Side-chain requirements of a nanobody designed against a hydrogenase expression/formation protein

The target was a hydrogenase expression/formation protein from Gammaproteobacteria: MPSPLVERLIEELNYPHLSEENFESFIQKEEFSVLFLTEQPKQFPESNDVAVILPELIKAFPKLTPAVVSTDYERELRGRYNFRAYPALVFLKQGKYLGDITKVRNWDEYMSMISDLLSKEPTCDPGIGTPVVFNPGPASCGH

The starting binder was a nanobody, numbered sequentially along its chain: EVQLVESGGGLVQAGGSLRLSCVASGITGPTLSQAWYRQPPGNERDWVATIFLDIALYADSVKGRFTVSRDNAKNTLYLQMNSLEPEDTATYYCWDFDNRIWGQGTLVTVSS

The two are predicted to dock like this:
């Protein structure tokens, strides 16, 4: 069960709550998106800290569309984006991977890291098991 | 070395008020976010309130009764608790986001 601070993002700030059913349509639709993965924030303050900071990050970077990932779906995305720690923020450009920020960071670190991420070209998903396309054409991410 | 010390806990009757303090020492940079958590006897530690920059956020159970504030000149976080109920009985902890440390806690007991 999400903490009250994570629930605030969904219920009061109307951030999309992403599951297997709506994930792909969301990420393909949005030019830039940031996915918030929380694991178990109720007992541990780090996810709560990111939940407080995220709306202020969106104000600083208004091109980002935020979303909260359903806890039931987080493990699949951990494999897909190959991040190793929670809380995690995963950044995408039109469904393609830009990078991630795991654990709690200082404000200045977020400002610098997000600015750098938004300036990069996206890549294919880093996850283990990206299919090798038999007889591949031009480079694609297999999605 | 950064340390957080809570104080102001004690025994109070239902309907009463207390003000908790959390004094930070050894701070070398700006403090952006601090929070209060509480652990009722035999239960998990629960979030109570957070102050981030000039934004204050509260758990539903304390909204309207508790006020979090910070005096940056004194490096002190406050929790003003009004209209206390027996369900507010807990050990109260402060959490510093920037340094990722807990205080040692202060016990609040609210009696009928």
């Amino acid at each position: 069960m999400p903490s009250p601070l994570v629930e605030r993002l969904i219920e009061e700030l109307n951030y999309p709550h992403l599951s297997e059913e709506n994930f792909e349509s969301f990420i393909q639709k949005e030019e830039f998106s940031v996915l918030f993965l929380t694991e178990q924030p109720k007992q541990f303050p780090e996810s709560n800290d990111v939940a407080v900071i995220l709306p202020e990050l969106i104000k600083a970077f208004p091109k980002l569309t935020p979303a909260v990932v359903s806890t039931d779906y987080e493990r699949e995305l951990r494999g897909r984006y190959n991040f190793r720690a929670y809380p995690a923020l995963v950044f995408l450009k039109q469904g393609k991977y830009l990078g991630d920020i795991t654990k709690v960071r200082n404000w200045d670190e977020y400002m610098s890291m997000i600015s750098d991420l938004l300036s990069k070209e996206p890549t294919c998903d880093p996850g283990i098991g990206t299919p090798v396309v038999f007889n591949p054409g031009p480079a694609s991410c297999g999605h | 070395e950064v340390q957080l010390v809570e104080s102001g806990g004690g025994l109070v009757q239902a309907g009463g008020s207390l003000r908790l303090s959390c004094v930070a020492s050894g701070i070398t940079g700006p403090t952006l976010s601090q929070a209060w958590y509480r652990q009722p006897p035999g239960n998990e530690r629960d979030w109570v309130a957070t102050i981030f920059l000039d934004i204050a956020l509260y758990a539903d159970s304390v909204k309207g009764r508790f006020t979090v504030s910070r005096d940056n000149a004194k490096n002190t976080l406050y929790l003003q608790m009004n209209s206390l109920e027996p369900e507010d009985t807990a050990t109260y902890y402060c959490w510093d986001f920037d340094n990722r440390i807990w205080g040692q806690g202060t016990l609040v007991t609210v009696s009928s």

All structures and outcomes were computed predictions, and none was measured in the laboratory.

1. The first variant carried arginine in place of Phe52 in CDR2 and tyrosine in place of Arg100 in CDR3. In the starting design, the initial parent, Phe52 lay against target Val52, Ile53, Glu56 and Trp107, while Arg100 grazed target Val104. Introducing these edits greatly decreased predicted affinity. No reliable binding arrangement emerged, and the parent was kept. A charge probably suited this largely hydrophobic patch poorly, although either edit could have been responsible.

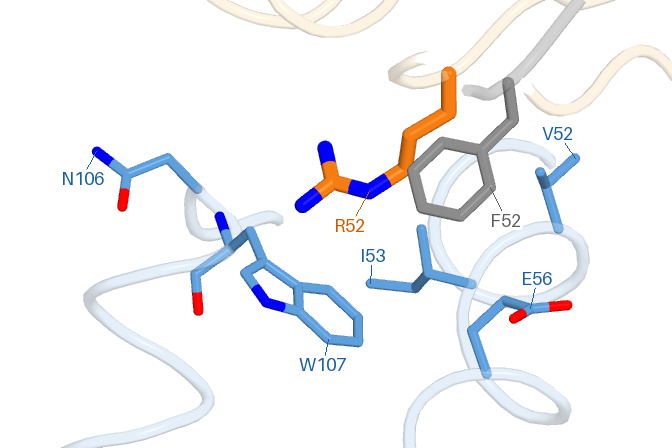
Arginine (orange, new) in place of Phe52 (gray, old), with target Val52, Ile53, Glu56 and Trp107 (blue). These views use one predicted model apiece and draw its polar contacts as dashes; the text goes by what most predictions agree on, which may be fewer bonds.

2. Phenylalanine was put in place of Leu53, a CDR2 residue without a persistent target contact. With this edit, modelled binding held steady. The ring also found no lasting partner, which probably explained the indifference, and leucine was retained.

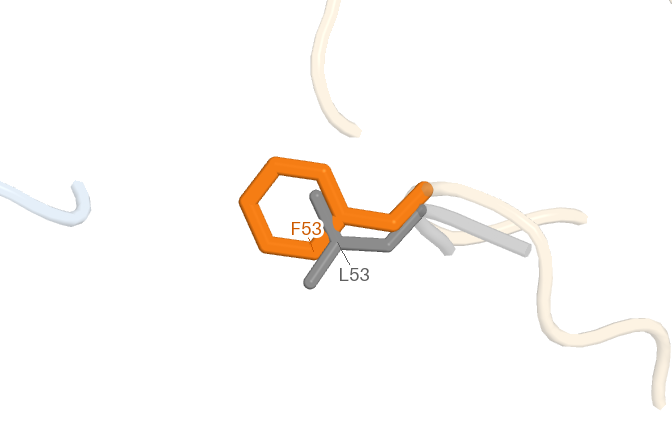
Phenylalanine in place of Leu53, with no target residue near enough to draw.

3. Asparagine was put in place of Ile55, which rested on target Glu56 from CDR2. Predicted binding strength seemed level with that of the parent. Asparagine only brushed Glu56, suggesting that close packing here contributed little. The edit was not carried forward.

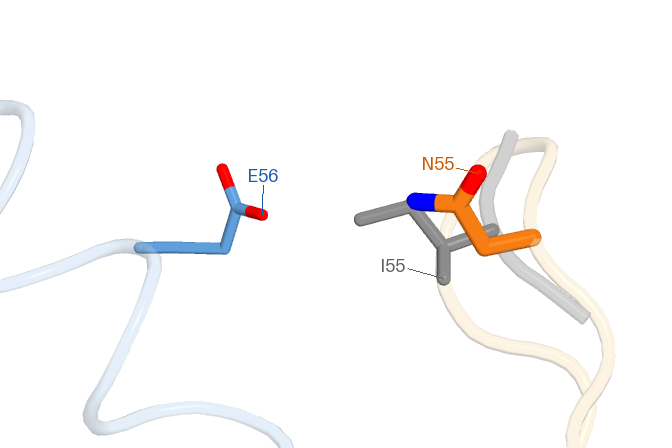
Asparagine in place of Ile55, with target Glu56.

4. This variant combined isoleucine in place of Phe52 with tyrosine in place of Arg100, altering the ring on the target's Val52, Ile53, Glu56 and Trp107 and the light contact with its Val104. The pair sharply decreased computed affinity and was discarded. The binder could not be placed with confidence. Isoleucine may have left the patch underfilled, but the tyrosine, shared with the first variant, was also a possible cause.

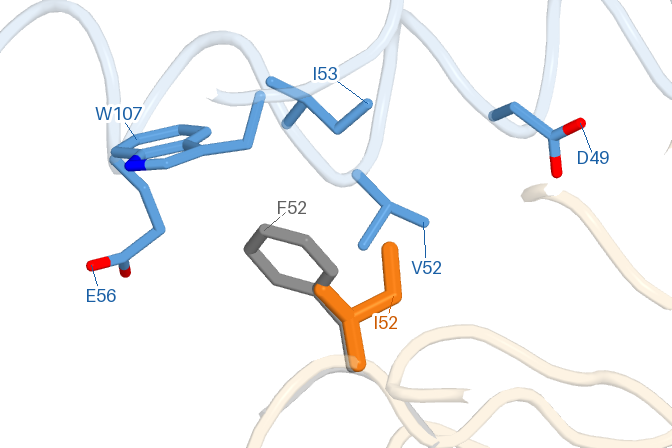
Isoleucine in place of Phe52, overlaid on the parent's pose, with target Val52, Ile53, Glu56 and Trp107.

5. Glycine was put in place of Thr50, a CDR2 residue touching target Val52. With glycine, predicted binding weakened severely, and threonine stayed. The modelled complex became uncertain. Removing the side chain probably left a gap over the valine and may have loosened the binder's backbone.

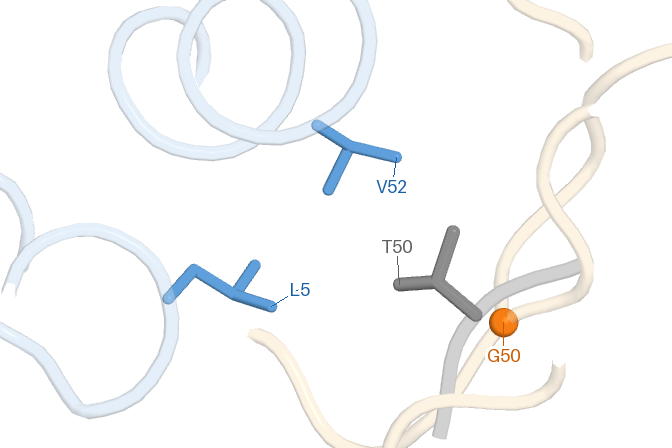
Glycine in place of Thr50, with target Leu5 and Val52.

6. Isoleucine was put in place of Trp95, which lay against target Pro45 from CDR3 and hydrogen-bonded to target Asp49. Expected binding strength was far lower than for the parent, which was retained. No dependable pose was found. Isoleucine offered neither a flat ring for the proline nor a side-chain donor for the aspartate, and either loss could have mattered.

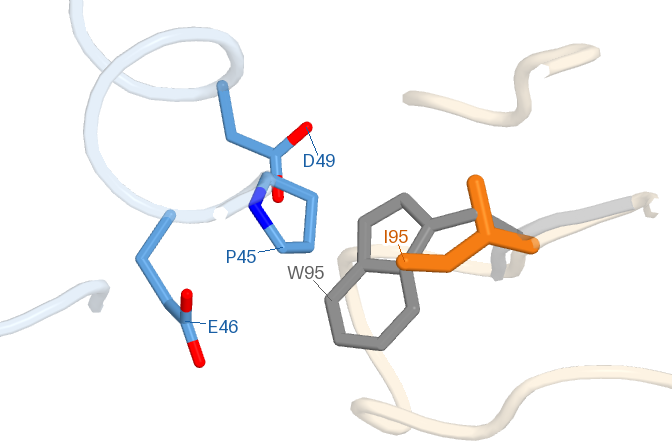
Isoleucine in place of Trp95, overlaid on the parent's pose, with target Pro45, Glu46 and Asp49.

7. Valine was put in place of Leu57, the CDR2 residue spanning target Leu5, Arg8 and Val52. Introducing valine decreased predicted affinity, so leucine was kept. The new contacts could not be assigned reliably, but the shorter side chain plausibly failed to bridge these helical residues.

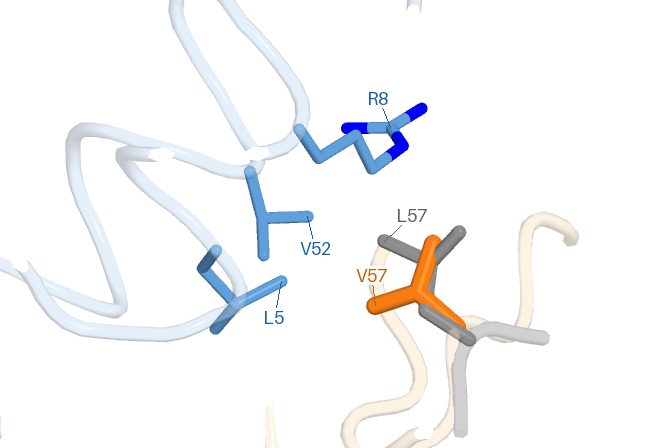
Valine in place of Leu57, with target Leu5, Arg8 and Val52.

8. Leucine in place of Ser33 in CDR1 was paired with isoleucine in place of Phe52. Serine had no regular partner, whereas the ring covered target Val52, Ile53, Glu56 and Trp107. With both edits, modelled binding improved, and the variant became the parent. Leu33 met target Asp49, Val52 and Ile53, while Ile52 held only the latter two. Binder Leu32 gained target Ile53, and binder Ile55 lost target Glu56. New hydrophobic packing from CDR1 probably outweighed the loss of the ring, though the edits were not tested separately.

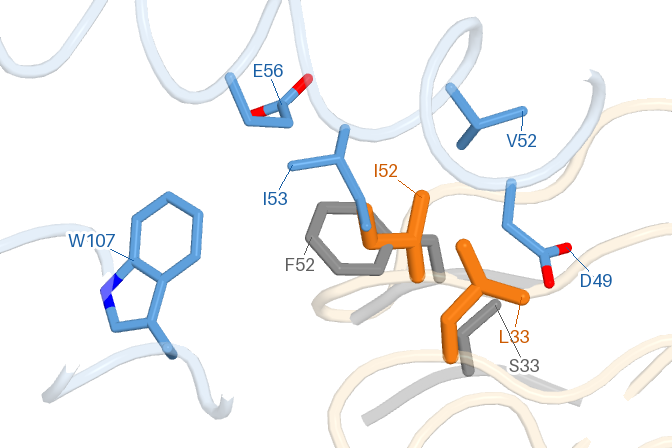
Leucine in place of Ser33 and isoleucine in place of Phe52, with target Asp49, Val52, Ile53, Glu56 and Trp107.

9. Alanine in place of Leu57 accompanied leucine in place of Phe97 in CDR3. In the new parent, Leu57 touched target Arg8 and Val52, and Phe97 touched target Asp49, Ile53 and Val104. Computed binding strength fell far below that of the parent, and neither edit was kept. No convincing complex formed in the prediction. Both side chains had shrunk, so lost packing at either site was a plausible cause.

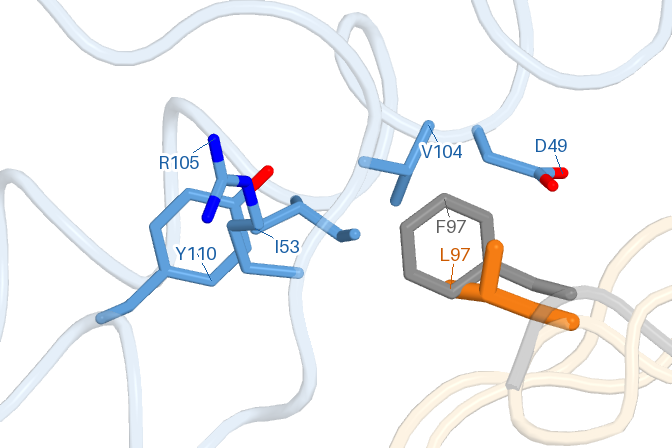
Leucine in place of Phe97, with target Asp49, Ile53 and Val104.

10. Methionine was put in place of Leu53, which now skimmed target Glu56. Introducing methionine increased predicted affinity, and this variant became the parent. Met53 settled against target Trp107, probably because its longer, flexible side chain could reach an aromatic surface that leucine had missed.

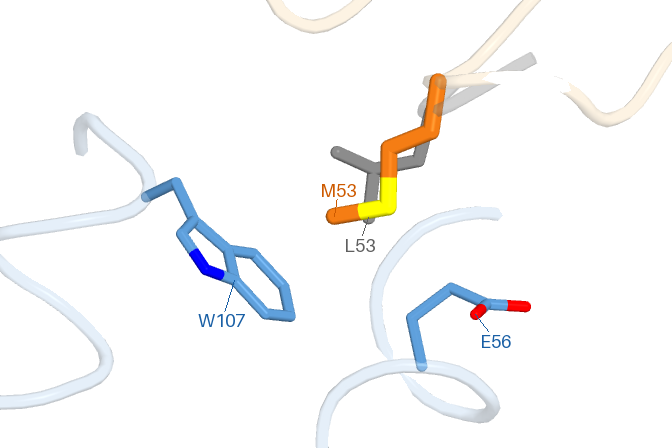
Methionine in place of Leu53, with target Glu56 and Trp107.

11. Phenylalanine was put in place of Ile52, which contacted target Val52 and Ile53. With this reversion, modelled binding improved, and the edit was carried forward. The ring kept both contacts and recovered target Glu56 and Trp107. Elsewhere, binder Leu32 exchanged target Ile53 for Asn106, and binder Ile55 and Arg100 reached target Glu56 and Glu46, respectively. The broader ring apparently filled the patch better, which suggested that the gain in variant 8 had come from Leu33.

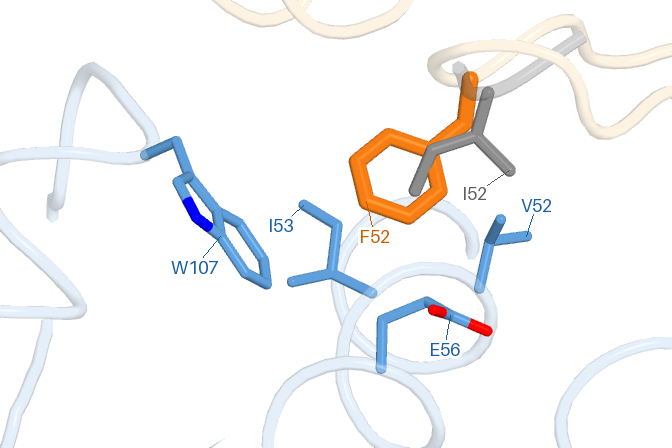
Phenylalanine in place of Ile52, with target Val52, Ile53, Glu56 and Trp107.

12. This variant carried leucine in place of Phe97 and asparagine in place of Arg100. Phe97 rested on target Asp49 and Ile53, while Arg100 lay against target Glu46 and hydrogen-bonded to the backbone of target Val104. Predicted binding strength seemed much lower than for the parent, which stood. The binder's placement was unresolved. Asparagine lacked arginine's reach and charge, and Leu97 had now appeared in two large losses, but neither effect was isolated.

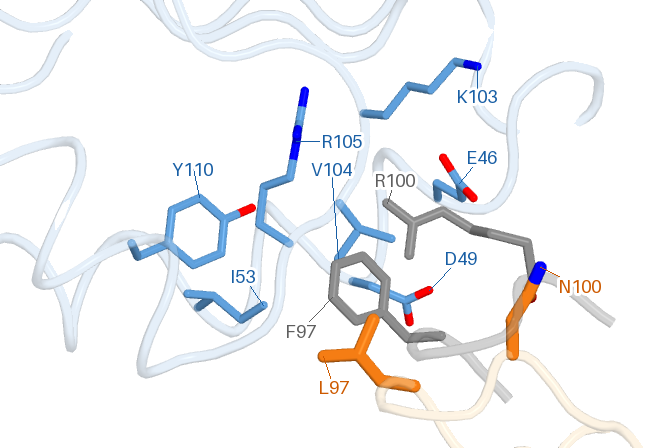
Leucine in place of Phe97 and asparagine in place of Arg100, with target Glu46, Asp49, Ile53 and Val104.

13. Threonine was put in place of Met53, which leaned on target Trp107. The edit decreased expected affinity and was dropped. Threonine made no consistent contact, and binder Leu32 and Arg100 lost their packing against target Asn106 and Glu46, respectively. The small, polar side chain was probably too short to reach the tryptophan.

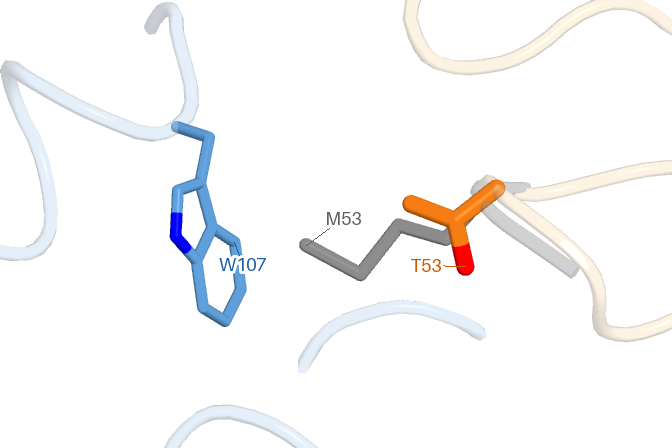
Threonine in place of Met53, with target Trp107.

14. Lysine was put in place of Leu57, then in contact with target Leu5, Arg8 and Val52. With lysine, computed binding weakened greatly, and the parent was unchanged. No trustworthy pose remained. A positive charge was probably unfavorable beside an arginine and two hydrophobic residues.

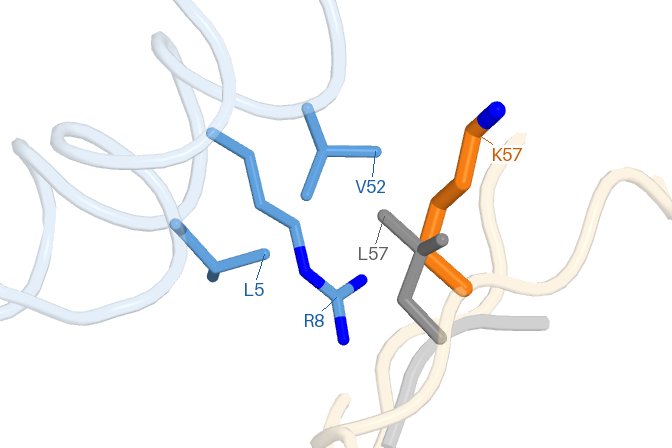
Lysine in place of Leu57, with target Leu5, Arg8 and Val52.

15. Tryptophan was put in place of Asp98, a CDR3 residue in marginal contact with target Arg105. Modelled binding strength was lower than for the parent, so aspartate was retained. Trp98 gained packing against target Asn106, and contacts alone did not explain the decline. A lost electrostatic attraction to Arg105 was one possibility.

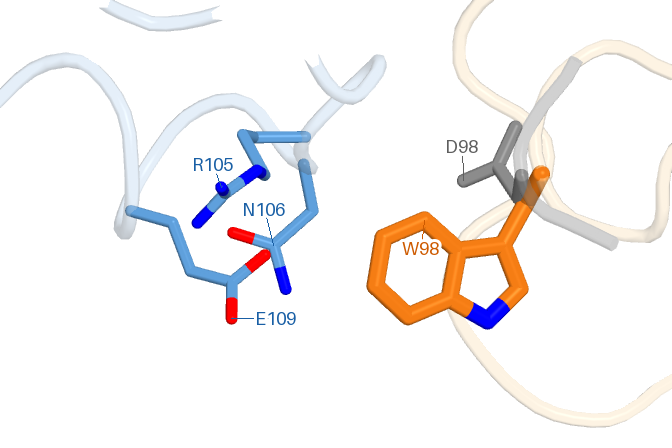
Tryptophan in place of Asp98, with target Arg105, Asn106 and Glu109.

16. Phenylalanine was put in place of Met53, the neighbor of target Trp107. Introducing it left predicted affinity essentially unchanged, and methionine stayed. The ring also lay against Trp107, suggesting that either large hydrophobic residue could serve. It had made no such contact in variant 2, so its usefulness apparently depended on the surrounding binder residues.

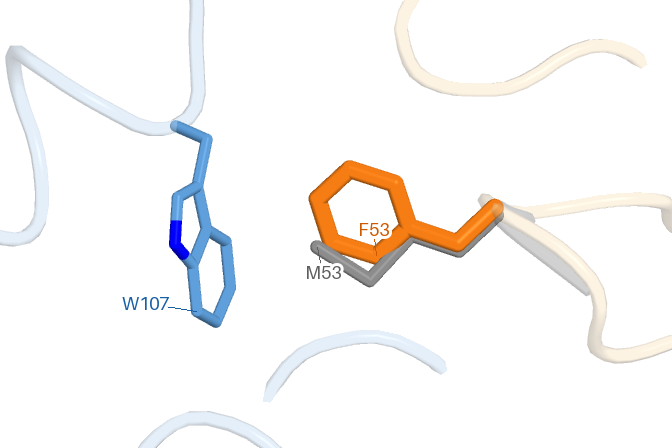
Phenylalanine in place of Met53, with target Trp107.

17. Tyrosine in place of Phe52 was combined with leucine in place of Asp98. Phe52 covered target Val52, Ile53, Glu56 and Trp107, while Asp98 just reached target Arg105. With these edits, predicted binding weakened drastically, and both were discarded. The binding geometry was left in doubt. The added hydroxyl may have fitted the patch poorly, or the negative charge may have been missed, as was possible in variant 15.

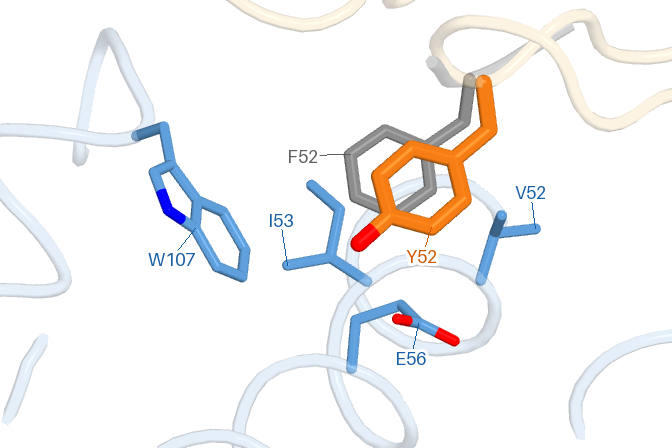
Tyrosine in place of Phe52, overlaid on the parent's pose, with target Val52, Ile53, Glu56 and Trp107.

The best design was variant 11, which was predicted to bind far better than the start and had a confidently modelled interface. It differed only by leucine in place of Ser33 and methionine in place of Leu53.

Its sequence was: EVQLVESGGGLVQAGGSLRLSCVASGITGPTLLQAWYRQPPGNERDWVATIFMDIALYADSVKGRFTVSRDNAKNTLYLQMNSLEPEDTATYYCWDFDNRIWGQGTLVTVSS

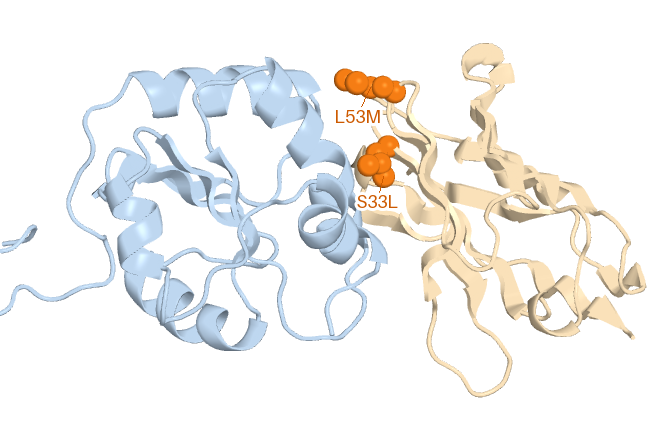
The final complex, with the target pale blue, the binder pale orange and the side chains that differ from the start as orange spheres.

Overall, the predictions favored hydrophobic coverage of the target's helical Val52, Ile53 and Trp107. On the binder, this meant leucine at 33, phenylalanine at 52 and, alongside these, methionine or phenylalanine at 53. Binder Thr50 and Leu57 completed the cover over target Val52, with the leucine extending to target Leu5 and Arg8. In CDR3, the predictions favored Trp95, which supplied a ring for target Pro45 and a hydrogen bond for target Asp49. They also supported keeping Asp98, Phe97 and Arg100, although the last two were changed only in paired edits. Binder Leu32 and the framework residues Tyr37, Trp47 and Trp102 made contacts but were never varied, while position 55 tolerated asparagine. The predictions argued against smaller side chains at 50, 57 and 95, threonine at 53, lysine at 57 and tryptophan at 98, and, less certainly, against arginine or tyrosine at 52.